The target is the bacterial beta sliding clamp: MKIQGDYFEMVFPRPDYEFPDYRRILPTSFKTILEVNREELLETVNRSLGADKVRLTREDGVLSITGKIGEGNFTHKVNVAGEGEMKATYNPKFLRDALIAMDSELVTIGFVETNSPLQMTPEDGEGEKYLVMPIRDI

The starting design is a 68-residue minibinder: DESDFSYLEELKGMLRWAAENGENAEEAARALARIEELEAEGREVDFAIRFRVNDNGEVVITIRFPPR

The predicted pose of the binder on its target:
């Protein structure tokens, strides 16, 4: 039995005309595409799990993860390749869950805008997409 | 700024359809109930979704919500 209340799985045998178009949730294009080492990002996210939310900002080849635990602020950094700026807020547990679910060396991060889902895909997992909804809090 | 588009409402629509039809009805109904629970608590309903296609060509959708 799956963990109730937190995790739900559905299997759809033929995603043709009889089934809701889940593709409306999927981003169709990205303004920012980054590539990052999966284990390095996961380690950085794990150090951030004490916060309820984290802000991800990309500048100058560095992805910064910023958050708050109690009255203390933290910033952790990881190197990324790719193009584009990024600034949005996420639940770090969802970022962790996506990275744990992958087995690839590299992860591609697709970003559209602050209020749109973040897409993460493993480098070798065609067709697999992990979307994390942003938190709209500042 | 797709002013009227809501990712949560799109997810709820998919879940309502699944709750009325087919093999996923119980799971979809439980997911809807979790969303309604979060809404009743006044919490922002953040979530994550995984999409993949398995070896049989079936679409597998996994949804995570904040823990209770």
């Amino acid at each position: 039995m799956k963990i109730q209340g937190d995790y739900f799985e559905m299997v759809f045998p033929r995603p043709d005309y009889e089934f809701p178009d889940y593709r409306r949730i999927l981003p169709t294009s990205f303004k920012t595409i980054l590539e990052v080492n999966r284990e390095e990002l996961l380690e950085t996210v794990n150090r951030s799990l004490g916060a309820d939310k984290v802000r991800l900002t990309r500048e100058d080849g560095v992805l910064s993860i910023t958050g708050k635990i109690g009255e203390g602020n933290f910033t952790h950094k990881v190197n990324v390749a790719g193009e584009g700026e990024m600034k949005a807020t996420y639940n770090p547990k969802f970022l962790r869950d996506a990275l744990i679910a992958m087995d690839s060396e590299l992860v591609t991060i697709g970003f559209v805008e602050t209020n749109s889902p973040l897409q993460m895909t493993p480098e070798d997992g065609e067709g697999e997409k992990y979307l994390v909804m942003p938190i709209r809090d500042i | 700024d797709e002013s009227d588009f809501s990712y949560l409402e799109e997810l709820k629509g998919m879940l309502r359809w699944a709750a009325e039809n087919g093999e996923n009805a119980e799971e979809a109904a439980r997911a809807l109930a979790r969303i309604e629970e979060l809404e009743a608590e006044g919490r922002e309903v953040d979530f994550a979704i995984r999409f993949r296609v398995n070896d049989n060509g079936e679409v597998v959708i996994t949804i995570r919500f904040p823990p209770r």

All structures here are models, and the binding effects estimated from them have not been checked by experiment.

What happens when the binder's isoleucine 63, which forms a backbone hydrogen bond from the second strand to target Phe8, changes to leucine? The substitution is predicted to be neutral, so the starting design remains the current lead. Leu63 makes the same bond, which probably cares little about side-chain branching.

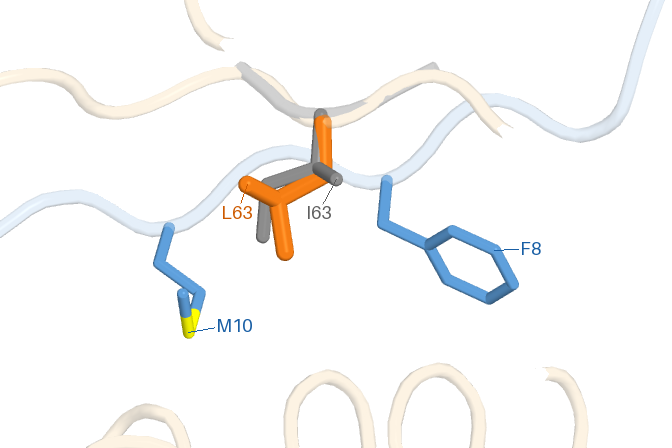
Isoleucine 63 to leucine, with the old side chain in gray, the new one in orange and target Phe8 and Met10 in blue. These views use one predicted model apiece and draw its polar contacts as dashes; the text follows the consensus of the predictions, so the two can differ.

In the binder's first strand, Phe47 rests against target Met133 and pairs with its backbone. Does changing phenylalanine 47 to tyrosine matter? The design ranks about the same and is not kept. Tyr47 preserves both interactions, and its hydroxyl appears to add nothing useful.

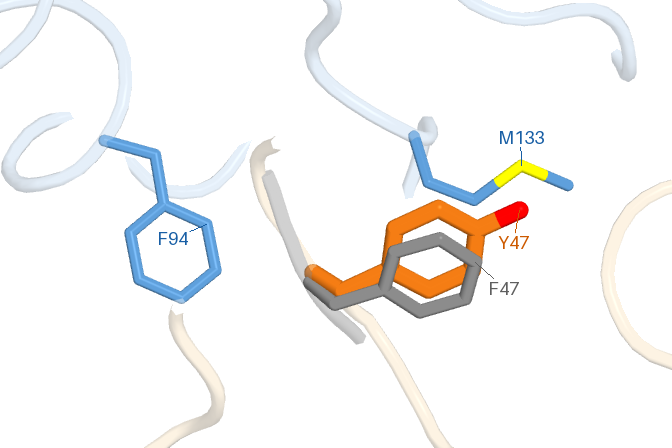
Phenylalanine 47 to tyrosine, beside target Phe94 and Met133.

How does the binder fare with leucine 15 to phenylalanine and glutamate 27 to aspartate? Leu15, in the first helix, touches target Met10; Glu27, in the second, touches target Phe8 and Glu9 and hydrogen-bonds to the latter's backbone. The pair ranks far lower. Phe15 still meets Met10, but Asp27 only grazes the target and loses the bond. Its shorter reach is a plausible cause, though the bulkier Phe15 may contribute.

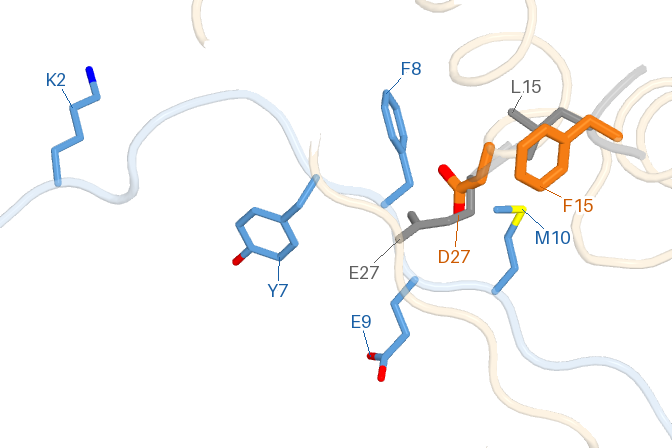
Leucine 15 to phenylalanine and glutamate 27 to aspartate, near target Phe8, Glu9 and Met10.

What of isoleucine 63 to valine, where the binder pairs with the backbone of target Phe8? Predicted binding is essentially unchanged, and the current lead stands. Val63 retains the bond, so this position seems indifferent among the three aliphatic residues.

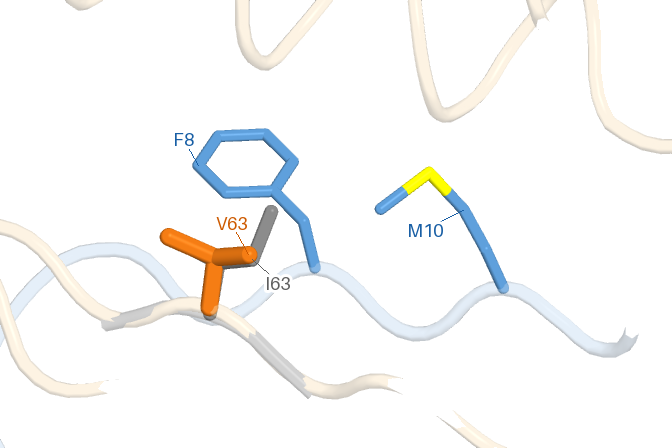
Isoleucine 63 to valine, beside target Phe8 and Met10.

Binder Ala31, in the second helix, touches target Phe8, while Val60, in the second strand, touches target Glu9 and Val11. What follows from alanine 31 to tyrosine with valine 60 to glutamate? The combination is predicted to impair binding. Tyr31 adds contacts with target Asp6 and Tyr7, including a hydrogen bond, but Glu60 sits close to the negative Glu9. Repulsion may outweigh the gain, though shifted contacts along the binder's first helix could also matter.

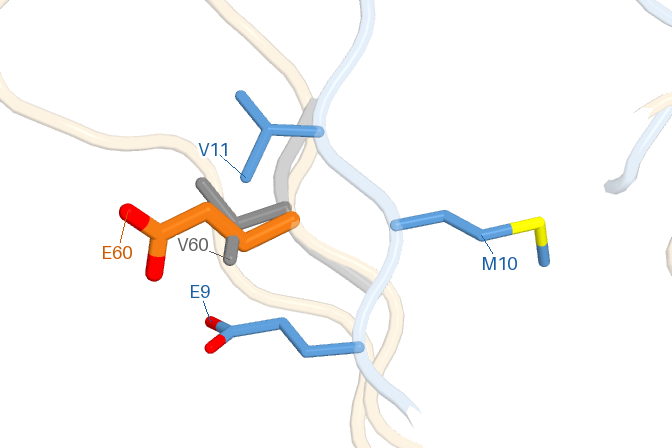
Valine 60 to glutamate, with target Glu9, Met10 and Val11.

What does isoleucine 49 to arginine do in the binder's first strand, where Ile49 meets target Ile25 and pairs with the backbone of Leu131? The design is far inferior by the score. It has no reliable modelled placement, so new contacts cannot be read. A long, charged side chain probably fits poorly in these nonpolar surroundings.

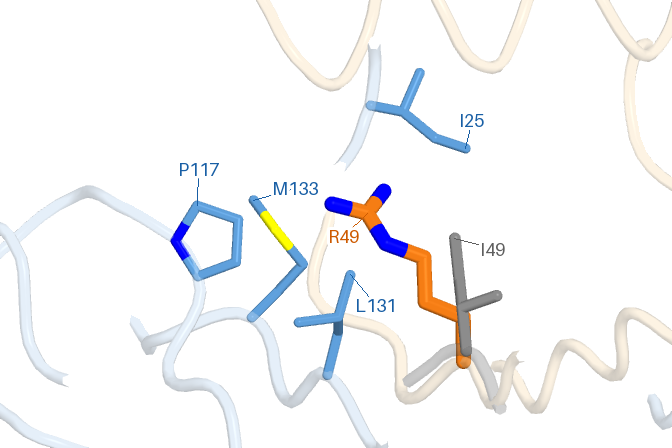
Isoleucine 49 to arginine, with target Ile25, Pro117, Leu131 and Met133.

Binder Glu27 hydrogen-bonds to the backbone of target Glu9, and Arg50, in the first strand, forms a salt bridge with target Glu128 while touching Tyr130. How do glutamate 27 to isoleucine and arginine 50 to isoleucine fare together? The design is predicted to bind more weakly. Ile27 lies against target Phe8, Glu9 and Met10, and Ile50 against Tyr130, but the hydrogen bond and salt bridge are gone. Nonpolar contact apparently does not compensate, although neither substitution can be blamed alone.

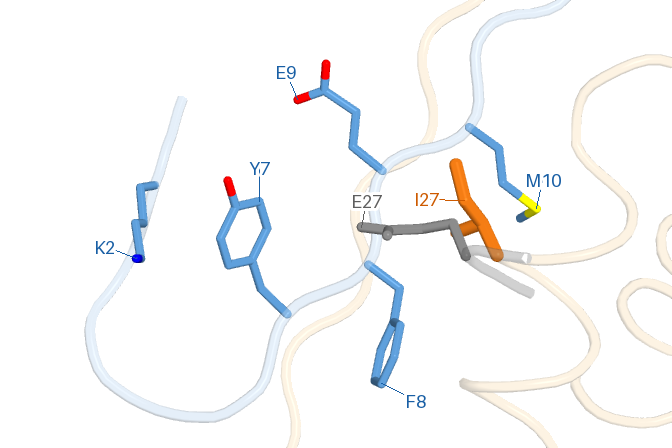
Glutamate 27 to isoleucine, near target Phe8, Glu9 and Met10.

From the binder's strands, Phe51 touches target Tyr22, Leu26 and Leu131, and Ile61 touches target Phe12 and Tyr22. What comes of phenylalanine 51 to leucine with isoleucine 61 to leucine? This trial ranks level with the current lead, which stays. Leu51 gives up Leu131 and Leu61 gives up Tyr22, yet both keep their backbone hydrogen bonds and some hydrophobic contact, which seems sufficient.

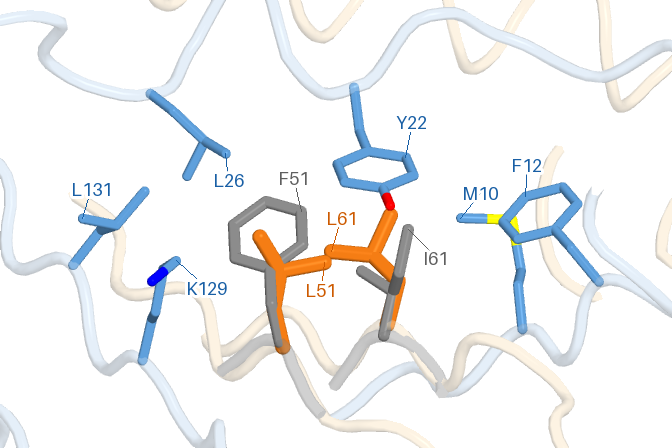
Phenylalanine 51 to leucine and isoleucine 61 to leucine, among target Phe12, Tyr22, Leu26 and Leu131.

Binder Leu15 touches target Met10, and Arg52, in the first strand, touches target Glu128. What is the effect of leucine 15 to tryptophan with arginine 52 to lysine? The pair is predicted to be deleterious. Both new residues keep their partners, so the direct contacts do not explain the result. Binder Asn24 does lose target Phe12, hinting that the large tryptophan disturbs its neighbors.

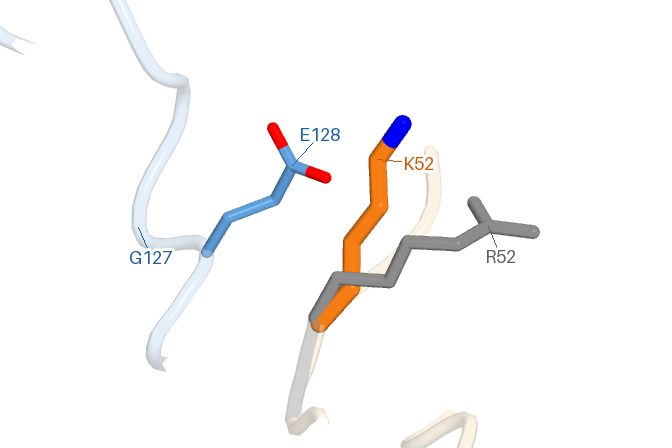
Arginine 52 to lysine, beside target Gly127 and Glu128.

In the binder's first strand, Ala48 touches target Phe94 and Val132, while Val53 has no consistent partner. How does the design respond to alanine 48 to leucine and valine 53 to proline? It ranks higher and becomes the current lead, carrying both forward. Leu48 keeps Phe94 and trades Val132 for target Asp97, Ala98 and Tyr130, while Pro53 meets target Gly127. Leucine plausibly fills space between a target helix and strand, but either substitution could supply the gain.

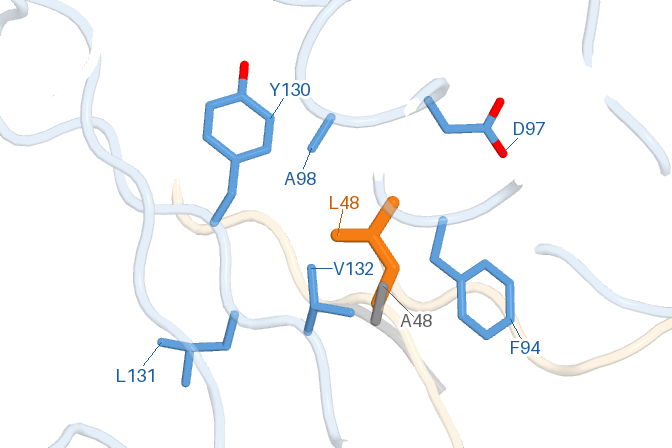
Alanine 48 to leucine, among target Phe94, Asp97, Ala98, Tyr130 and Val132.

Arg64, in the binder's second strand, touches target Tyr7 and Phe94 and forms a salt bridge with Asp97. What does arginine 64 to serine do? It is predicted to be neutral and is not adopted. Ser64 merely brushes target Asp6, Tyr7 and Phe94. The bridge may be worth little because pairing charges costs them favorable contact with water.

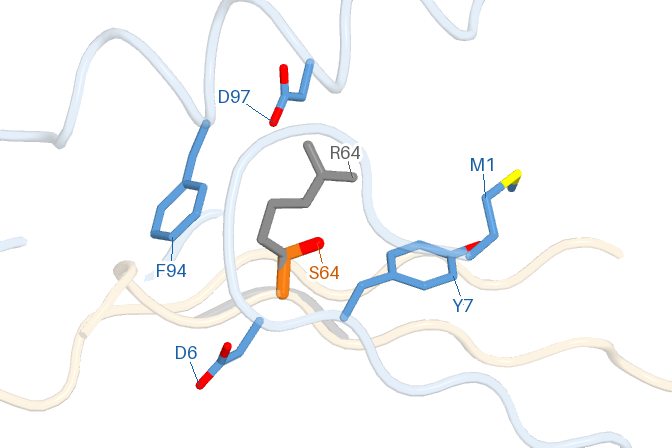
Arginine 64 to serine, with target Asp6, Tyr7, Phe94 and Asp97.

And isoleucine 61 to lysine, where the binder lies against target Phe12 and Tyr22? This is predicted to impair binding severely. Lys61 keeps Phe12 and the backbone bond to target Met10 but loses Tyr22, and binder Glu27 loses its hold on target Phe8 and Glu9. Since leucine here also gives up Tyr22 without evident cost, the likelier problem is a charge among aromatic rings.

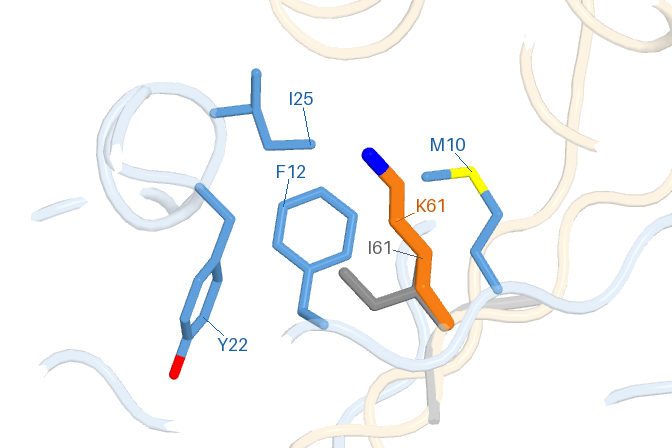
Isoleucine 61 to lysine, among target Met10, Phe12, Tyr22 and Ile25.

On the binder's first helix, Glu10 forms a salt bridge with target Arg24, and Leu11 touches target Ile25. Where do glutamate 10 to glutamine and leucine 11 to lysine leave the design? It ranks far below the current lead. Gln10 has no lasting contact, and Lys11 lies against target Ile25 and Met133. The lost bridge, the charge on a hydrophobic patch, or both may be responsible.

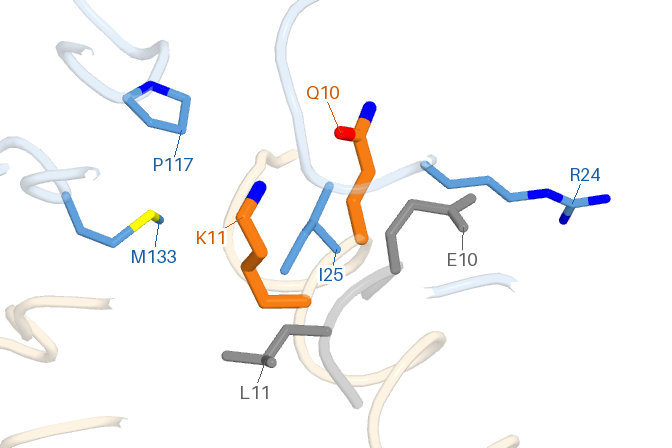
Glutamate 10 to glutamine and leucine 11 to lysine, near target Arg24, Ile25 and Met133.

Binder Met14, also in the first helix, touches target Pro20 and Tyr22, and Ala31 touches target Phe8. How about methionine 14 to leucine with alanine 31 to glutamate? The result is inferior by the score. Leu14 adds target Phe12 and Ile25, but binder Leu11 loses Ile25, and Glu31 brings a charge against Phe8. Either the rearranged packing or that charge could account for the decline.

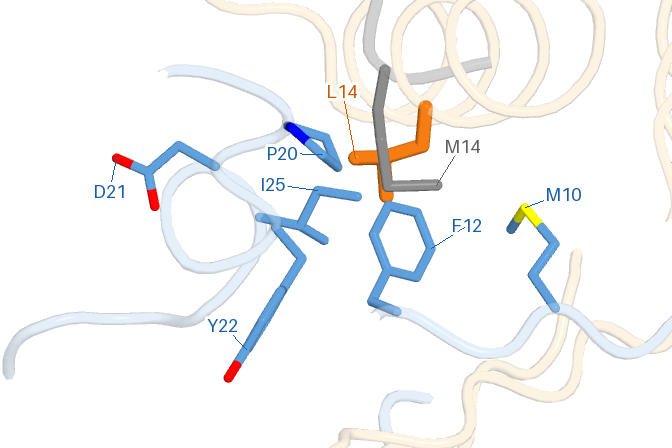
Methionine 14 to leucine, among target Phe12, Pro20, Tyr22 and Ile25.

What follows from phenylalanine 47 to glycine, where the binder meets target Met133 through both packing and backbone pairing? The substitution is predicted to improve binding and joins the current lead. Gly47 keeps the backbone bond, while on the first helix Leu11 reaches target Met133, Met14 reaches target Ile25, and binder Tyr7 hydrogen-bonds to the Ile25 backbone. Removing the ring, which tyrosine retains, may let that helix settle closer.

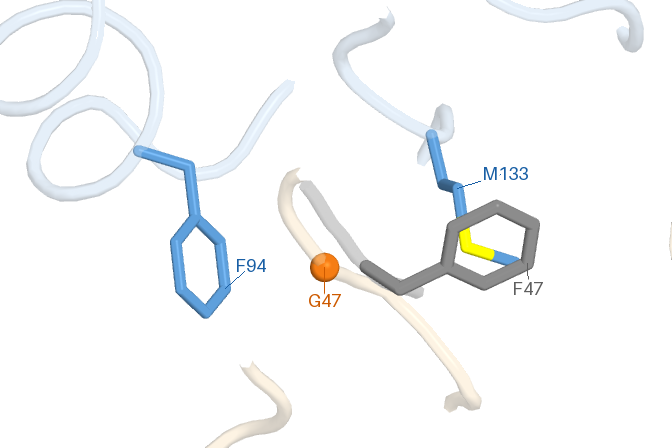
Phenylalanine 47 to glycine, beside target Phe94 and Met133.

Binder Phe51 now touches target Tyr22, Ile25, Leu26, Lys129 and Leu131, whereas Asn56, in a binder loop, has no regular partner. What do phenylalanine 51 to alanine and asparagine 56 to aspartate do? The design ranks about the same and is not retained. Ala51 keeps only the backbone bond to Lys129, and Asp56 skims target Arg14. Binder Ile49 gains packing with Ile25 and Leu131, perhaps offsetting the missing ring.

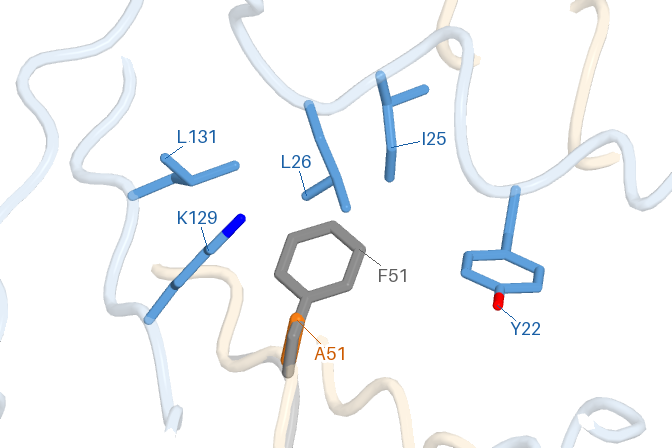
Phenylalanine 51 to alanine, among target Tyr22, Ile25, Leu26, Lys129 and Leu131.

The best design ranks far higher than the start and carries phenylalanine 47 to glycine, alanine 48 to leucine and valine 53 to proline: DESDFSYLEELKGMLRWAAENGENAEEAARALARIEELEAEGREVDGLIRFRPNDNGEVVITIRFPPR

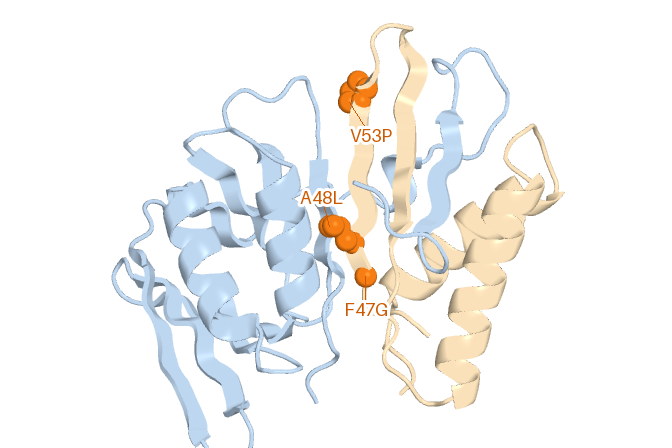
The final complex, with the target pale blue, the binder pale orange and side chains that differ from the start as orange spheres.

The predictions favor a binder that pairs with two target strands: its residues 47, 49 and 51 bond to the backbone of target Met133, Leu131 and Lys129, and its residues 59, 61 and 63 to target Phe12, Met10 and Phe8. On this frame they prefer glycine to an aromatic ring at 47, and favor Leu48, facing target Phe94 and Tyr130, together with Pro53. They also favor hydrophobic side chains at binder positions 49 and 61. Paired substitutions suggest, less firmly, keeping the binder's Leu11 and Leu15, its Glu10 for target Arg24, and its Glu27 for the backbone of target Glu9.

Binder positions 51 and 64 tolerate smaller residues, and 63 accepts similar aliphatic ones. The clearest thing to avoid is positive charge at 49 or 61, and probably at 11. Large aromatics at 15, and glutamate facing target Phe8 or Glu9, are also suspect, although each appears only alongside another substitution.